Side-chain changes in a nanobody against an MSMEG_0570 family protein

The target is a bacterial MSMEG_0570 family protein: MPEMTFTVRWPDGDVEHCYSPSLVVHDHLQVGHRYTVQDFVDRSTAALTIASERVRVRYGFACTSSAATQEQIRRSAAAHAPTDVVEVLRMHPPLPVEVTR

The starting nanobody, numbered sequentially along its chain, is: EVQLVESGGRLVRTGGSLRLSCAASGSTSSIVIMGWFRQAPGKEREVVALILRSSGFAWHADFVKGRFTISRDNAKNTVYLQMNSLKPEDTAVYYCAASTNGLLFSYWGQGTQVTVSS

Modelled complex:
């Protein structure tokens, strides 16, 4: 099961690297987009819960790395107002580029 | 400590519509996410749609986008799945599920059979 990272800039300028055990985060976030803190937490919670369930279905156990990322995001988000802005800087690996094949 | 009861599954023809309901009871304030899963014979259970309790944010799997819509009624602690433009490949047992921690769906209904005939 391919994994990924996503990197965000919090409202205070702090840059944070986040891990997902599944590429599903690409269905919820886009590079270069800005989200309110509340919207980012909602999107990342949904994505990471799906990622955790995919690991459980495939391997039979709860994904502790997904839990760690959700906690990491929750802690960082608590330092900011829900209406402040988070920017998604990078998502790696990117989704495949169709033009090259 | 959370109980989930699905209803609404039945036989419908291709192109038809159906609405599933899932009523939650017990410690419903602890629920973070509710969702719908499905399992066809011989296949793995797959997530269809999720909805977050706090914000109402909804997510739908690509294979149902534009056809299925998850929604909720906070007053009744109920979530719904509106299923439109049904295809034979949507035939499955549909399960309602809830998570209190955003990691595991620990609470499951008994499932409701949806059958889509040609």
């Amino acid at each position: 099961m391919p994994e990924m990272t996503f990197t965000v800039r919090w409202p205070d300028g702090d840059v944070e690297h986040c891990y997902s055990p599944s590429l599903v985060v690409h269905d919820h976030l886009q590079v270069g987009h800005r989200y309110t803190v509340q919207d980012f937490v909602d999107r990342s919670t949904a994505a990471l819960t799906i990622a955790s369930e995919r690991v459980r279905v495939r391997y039979g156990f709860a994904c502790t790395s997904s839990a760690a990322t959700q906690e990491q995001i929750r802690r960082s988000a608590a330092a900011h107002a829900p209406t402040d802005v988070v920017e998604v800087l990078r998502m790696h690996p990117p989704l495949p580029v169709e033009v090259t094949r | 400590e959370v109980q989930l009861v699905e209803s609404g599954g039945r036989l419908v023809r291709t192109g038809g519509s159906l609405r599933l309901s899932c009523a939650a009871s017990g410690s419903t304030s602890s629920i973070v996410i509710m969702g719908w899963f499905r399992q066809a014979p011989g296949k793995e259970r797959e997530v269809v749609a999720l909805i977050l309790r706090s914000s109402g944010f909804a997510w739908h799997a690509d294979f149902v986008k534009g056809r299925f819509t998850i929604s909720r009624d906070n007053a009744k602690n109920t979530v719904y799945l509106q299923m439109n433009s049904l295809k034979p490949e949507d035939t499955a047992v549909y399960y309602c599920a809830a998570s209190t921690n955003g990691l595991l769906f620990s609470y499951w209904g008994q499932g409701t059979q949806v059958t889509v005939s040609s």

Every structure and every effect on binding described here is a computational prediction, not a measurement.

The first variant makes the change Leu103→Pro in the binder's CDR3, where leucine rests against target Ala67 and forms a backbone hydrogen bond to target Ser52. Predicted engagement of the target strengthens, and this variant becomes the working design. Proline nestles among the target's helical residues Leu48, Thr49, Ser66, Ala67 and Gln70. In the binder's framework, Glu44 gains contact with target Val57, and Arg45 forms a salt bridge with target Glu53 while nearing the like-charged Arg56. The compact ring probably fits well enough to offset hydrogen bonds lost at binder positions 59, 102 and 103.

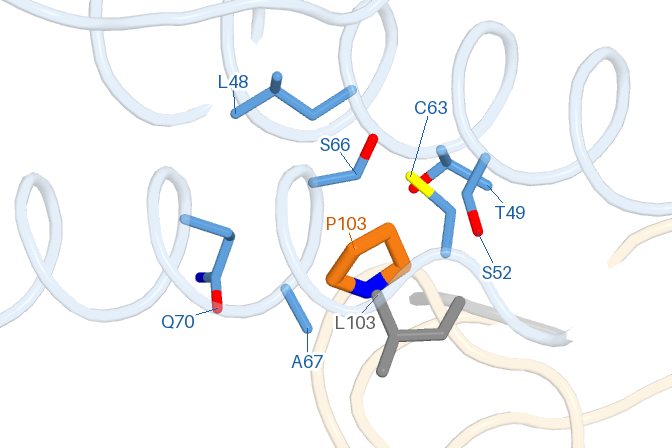
Leu103→Pro, with the old side chain gray, the new one orange, and target residues including Leu48, Thr49, Ser66, Ala67 and Gln70 blue. In every panel, a dashed line is a polar contact in that particular model; the discussion ignores those that don't recur across predictions.

Ser55→Arg replaces a CDR2 serine that hydrogen-bonds to target Asp42. Taken on its own, the change is predicted to strongly disfavor binding. No reliable bound structure emerges. Although arginine complements aspartate in charge, it may be too long for this spot.

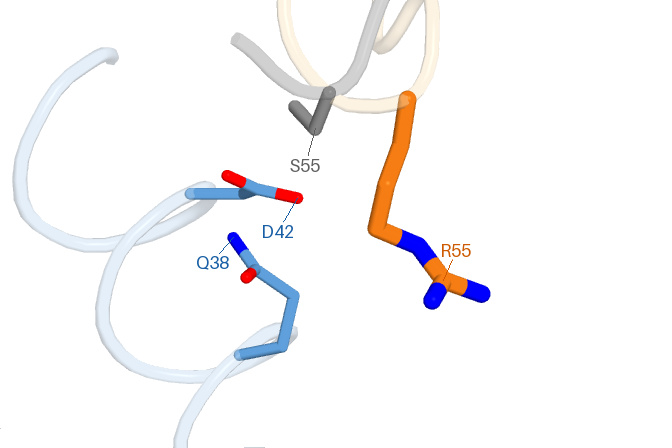
Ser55→Arg with target Gln38 and Asp42.

Ile33→Phe alters a CDR1 residue that touches target Thr45. Compared with the working design, predicted binding is far worse. The binder cannot be placed with confidence, so crowding of the helix by the larger ring is only a possible explanation.

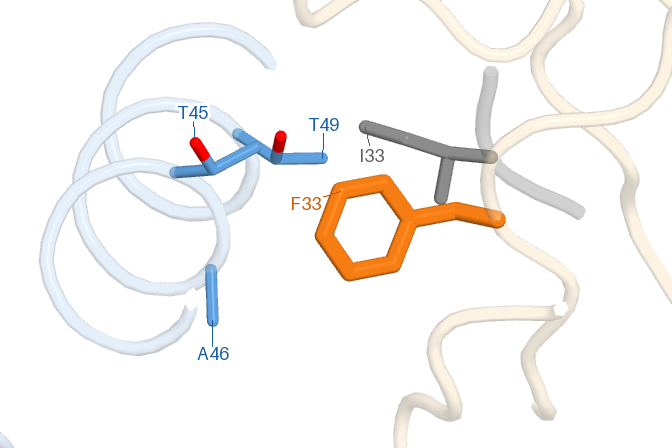
Ile33→Phe with target Thr45, Ala46 and Thr49.

Leu52→Asp changes a CDR2 leucine lying against target Asp42 and Thr45. With aspartate in place, the binder is predicted to fall far short of the working design. Its position is uncertain, but the change plausibly removes nonpolar packing and sets two negative charges side by side.

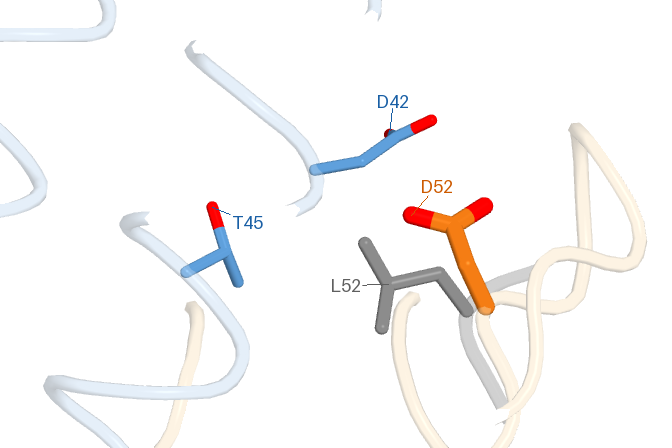
Leu52→Asp, laid onto the earlier design's pose, with target Asp42 and Thr45.

Phe57→Asn, also in CDR2, replaces a ring that contacts target Asp42. Predicted engagement drops sharply, leaving no dependable complex to inspect. A small amide probably cannot cover the surface that the ring does.

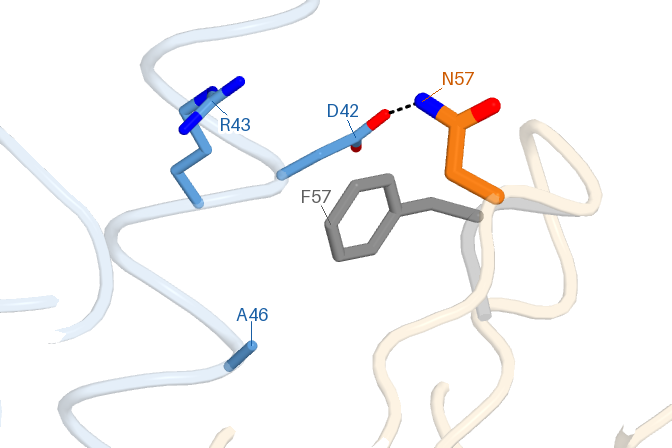
Phe57→Asn with target Asp42, Arg43 and Ala46.

Ser55→Gln returns to the binder serine that hydrogen-bonds to target Asp42. This change appears to disfavor binding heavily in the prediction, and the bound arrangement is unresolved. Glutamine and arginine can both donate hydrogen bonds, so their shared result suggests that serine's small size matters.

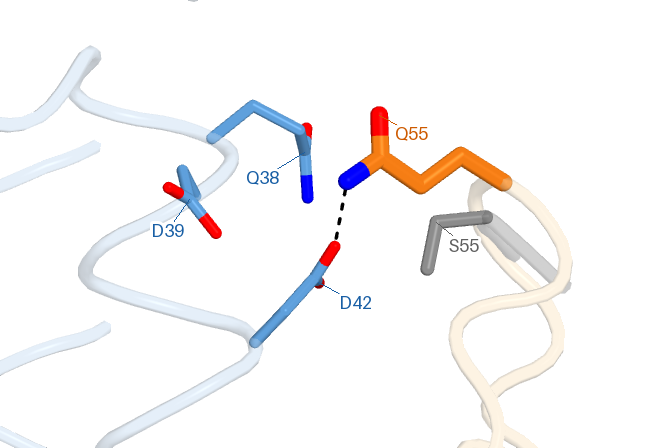
Ser55→Gln with target Gln38, Asp39 and Asp42.

Trp59→Glu changes the CDR2 tryptophan that lies across target His28 and Ile50. Against the working design, the computed result is far worse. The new contacts cannot be trusted, but a charged carboxylate seems a poor substitute for a broad ring beside a nonpolar isoleucine.

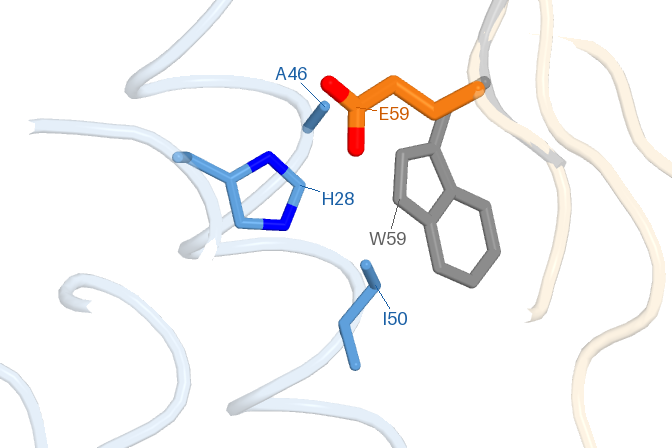
Trp59→Glu, laid onto the earlier design's pose, with target His28, Ala46 and Ile50.

Trp59→Asn puts a neutral amide in place of the same ring over target His28 and Ile50. The binder is predicted to underperform the working design by a wide margin and finds no convincing position. Negative charge alone is therefore unlikely to explain the glutamate result.

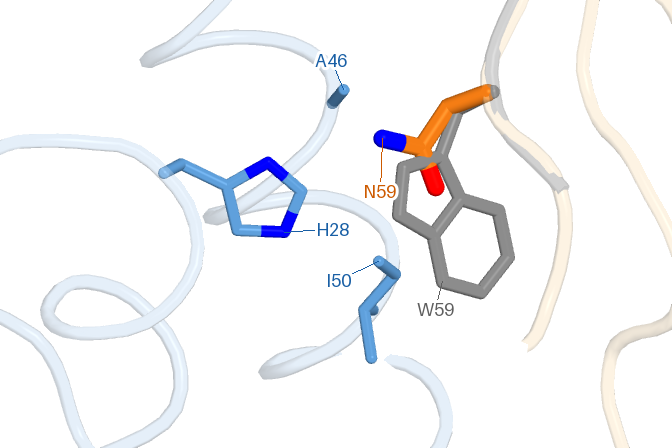
Trp59→Asn, laid onto the earlier design's pose, with target His28, Ala46 and Ile50.

Phe105→His alters a CDR3 ring that leans on target Thr49. Modelled engagement weakens greatly, and the binder's placement becomes uncertain. Histidine is aromatic but smaller and more polar, which suggests that this position needs hydrophobic surface.

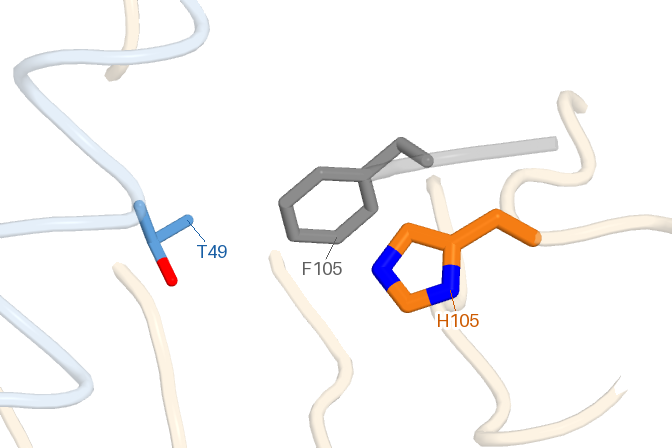
Phe105→His, laid onto the earlier design's pose, with target Thr49.

Leu104→Arg changes the neighboring CDR3 residue, which touches target Ala67. By itself, it is predicted to be very unfavorable for binding. There is no reliable complex, though a long cation might be hard to accommodate near target Arg56.

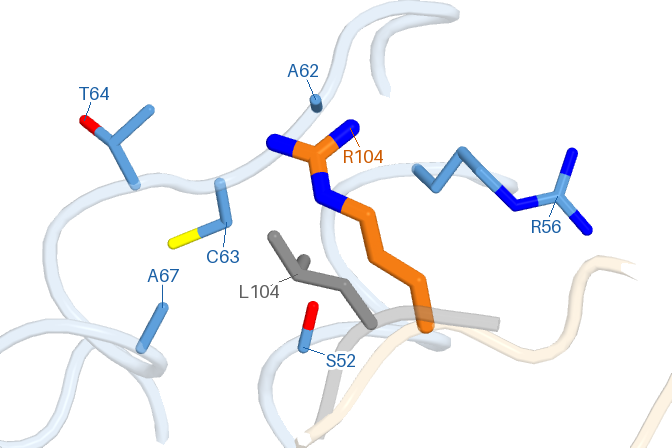
Leu104→Arg with target residues including Ser52, Arg56, Ala62 and Ala67.

Trp59→Leu places an aliphatic side chain where the binder's tryptophan meets target His28 and Ile50. Relative to the working design, expected binding is far worse, with no well-defined bound structure. Hydrophobicity alone does not seem to replace the indole ring.

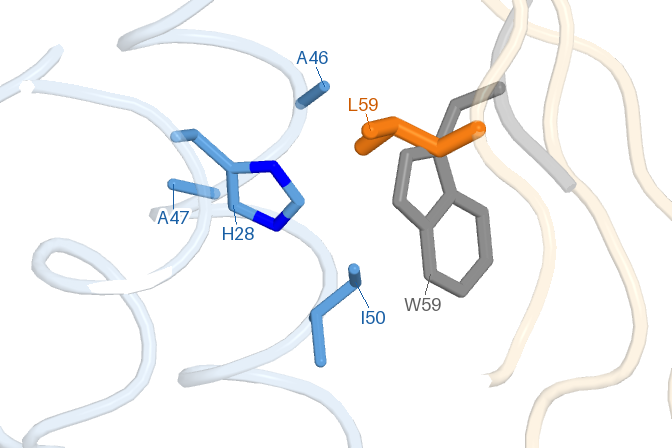
Trp59→Leu with target His28, Ala46, Ala47 and Ile50.

Trp59→Ser exchanges that ring on target His28 and Ile50 for a small hydroxyl side chain. With serine in place, the binder is predicted to underperform the working design, though less severely than with the earlier replacements here. Serine hydrogen-bonds to His28 but leaves Ile50. Binder Glu44 gains a salt bridge with target Arg58, while binder Pro103 loses target Gln70. The new polar contacts may partly repay the lost packing.

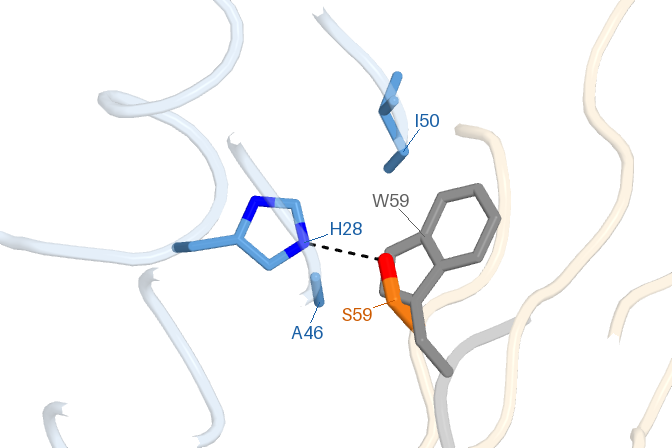
Trp59→Ser with target His28, Ala46 and Ile50.

Phe57→Tyr adds a hydroxyl to the CDR2 ring that contacts target Asp42. Predicted engagement intensifies, and Tyr57 joins Pro103 in the working design. Tyrosine hydrogen-bonds to target His28 and sits against His28, Arg43 and Ala46. Binder Trp59 gains contact with target Asp27, while binder Leu52 loses target Thr45. The likely advantage is that tyrosine keeps the aromatic surface that asparagine lacks and adds a polar anchor.

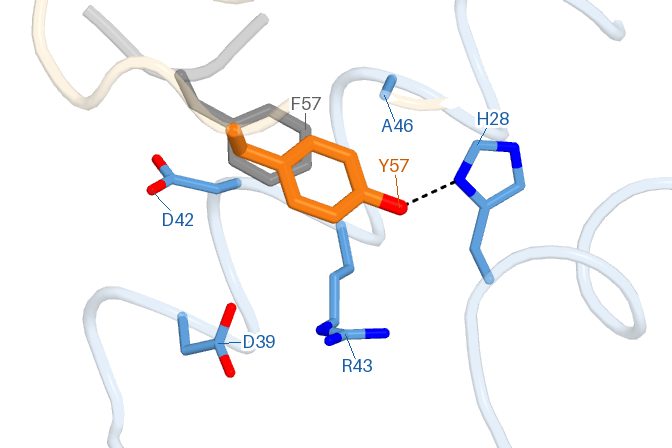
Phe57→Tyr with target His28, Asp39, Asp42, Arg43 and Ala46.

Leu52→Lys changes the CDR2 leucine that now touches only target Asp42. Taken alone, it is predicted to strongly disfavor binding. Lysine keeps that contact and even forms a salt bridge with Asp42, so the contacts do not explain the loss. Since aspartate also fares badly, the cost may lie in partly burying a charge of either sign.

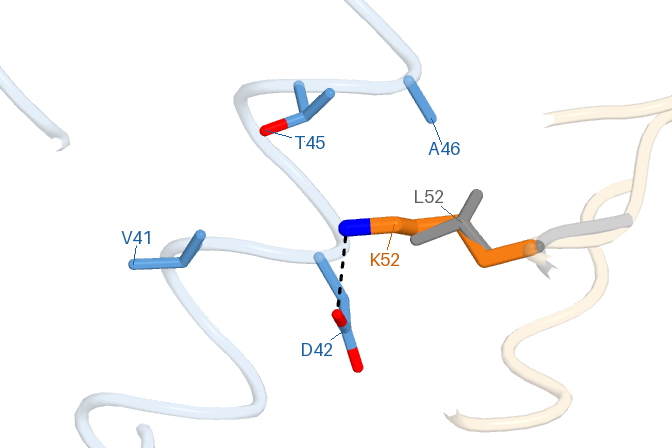
Leu52→Lys with target Val41, Asp42, Thr45 and Ala46.

Phe105→Asn replaces the CDR3 residue that rests on target Thr49 and now also makes a backbone hydrogen bond to target Arg56. Compared with the working design, predicted binding is worse. Asparagine holds no consistent contact with the target, and binder Ile33 shifts from target Thr45 to Ala46. As with histidine, loss of the nonpolar ring is the likely cause.

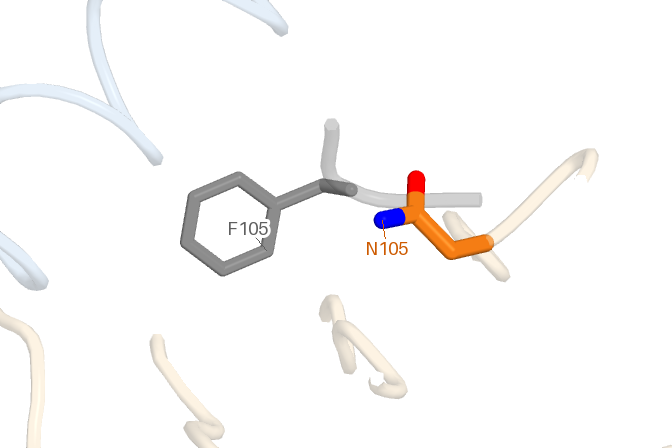
Phe105→Asn, with the old binder laid onto the new pose and no target residue close enough to draw.

Leu104→Tyr changes the CDR3 leucine, which at this stage lies against target Ser52 and Arg56. With tyrosine in place, the binder is predicted to outperform the working design, and the change is kept. Tyrosine trades those contacts for a hydrogen bond to the backbone of Cys63 in a target loop. Its rigid ring probably delivers an uncharged hydroxyl to a backbone group that the leucine side chain cannot bond with.

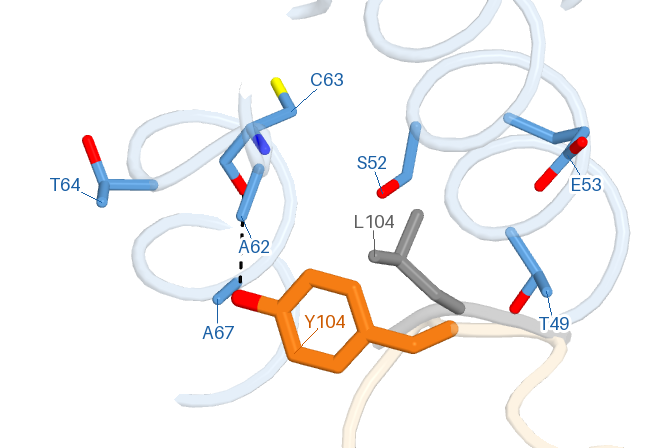
Leu104→Tyr with target residues including Ser52, Ala62, Cys63 and Thr64.

Tyr104→Gly replaces the binder residue that hydrogen-bonds to the backbone of target Cys63. Predicted engagement wanes. Glycine makes a backbone hydrogen bond to target Ser52, and binder Phe105 gains contacts with target Glu53, but binder Glu44, Tyr57 and Pro103 each lose some packing. The missing link to Cys63 and a more flexible CDR3 may both contribute.

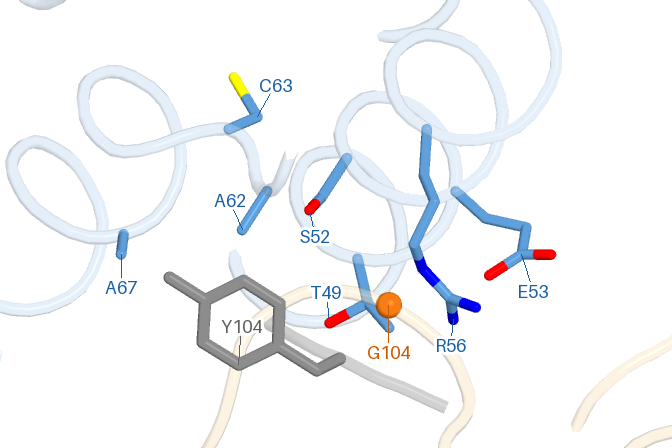
Tyr104→Gly with target residues including Ser52, Glu53, Arg56 and Cys63.

Trp59→Ile puts a branched side chain where the binder's tryptophan now spans target Asp27, His28 and Ile50. On its own, the change is computed to be highly unfavorable for binding. Isoleucine touches target His28, Ala46 and Ile50 but not Asp27. Binder Tyr57 also loses its packing against His28, and binder Pro103 its backbone hydrogen bond to target Ser52. The broad indole may therefore help seat other parts of the interface.

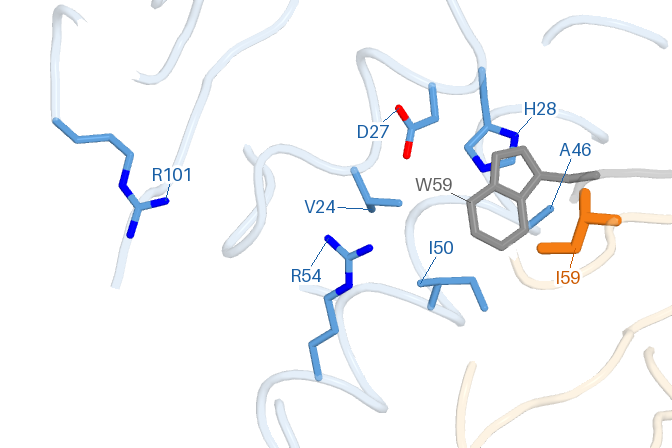
Trp59→Ile with target residues including Asp27, His28, Ala46 and Ile50.

Tyr57→Leu changes the CDR2 residue that hydrogen-bonds to target His28 and lies against His28, Arg43 and Ala46. Set against the working design, predicted binding is far worse, and no trustworthy complex results. Together with the asparagine variant, this points to a need for an aromatic ring.

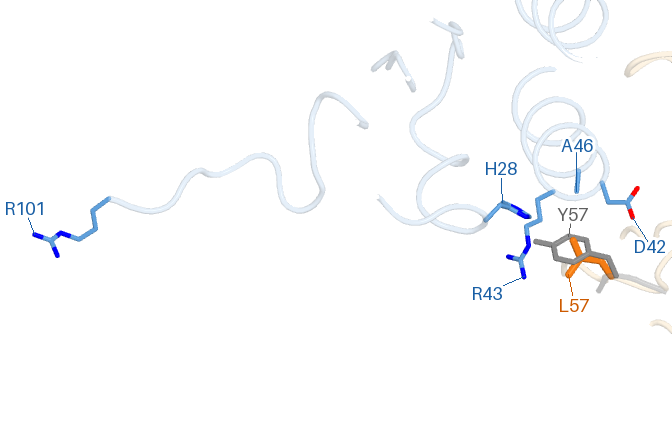
Tyr57→Leu with target residues including His28, Asp42, Arg43 and Ala46.

The best design overall carries Leu103→Pro, Phe57→Tyr and Leu104→Tyr. It is predicted to bind far better than the starting nanobody, and its interface is modelled with moderate confidence.

Its sequence is: EVQLVESGGRLVRTGGSLRLSCAASGSTSSIVIMGWFRQAPGKEREVVALILRSSGYAWHADFVKGRFTISRDNAKNTVYLQMNSLKPEDTAVYYCAASTNGPYFSYWGQGTQVTVSS

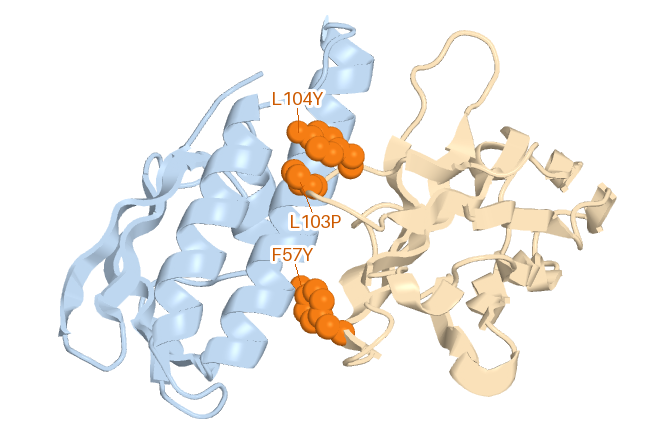
The whole final complex, with the target pale blue, the binder pale orange, and the side chains that differ from the start as orange spheres.

The predictions favor a binder that covers this target's helices with rings and nonpolar side chains, anchored by a few hydroxyl groups. In CDR2, they favor Trp59 across target Asp27, His28 and Ile50, and Tyr57 lying on target Arg43 and Ala46 while bonding to His28. Beside target Asp42, they prefer the binder's small Ser55 and uncharged Leu52, and in CDR1 they prefer Ile33 to a bulkier ring against target Thr45 and Thr49. In CDR3, they favor compact Pro103 among target Thr49, Ser52, Ser66, Ala67 and Gln70, Tyr104 reaching the backbone of target Cys63, and hydrophobic Phe105 on target Thr49.

The predictions disfavor giving up the binder's rings at 57 and 59, making 105 polar, lengthening 55, and placing glycine or arginine at 104. They also disfavor charge at 52, even when it forms a salt bridge with the target.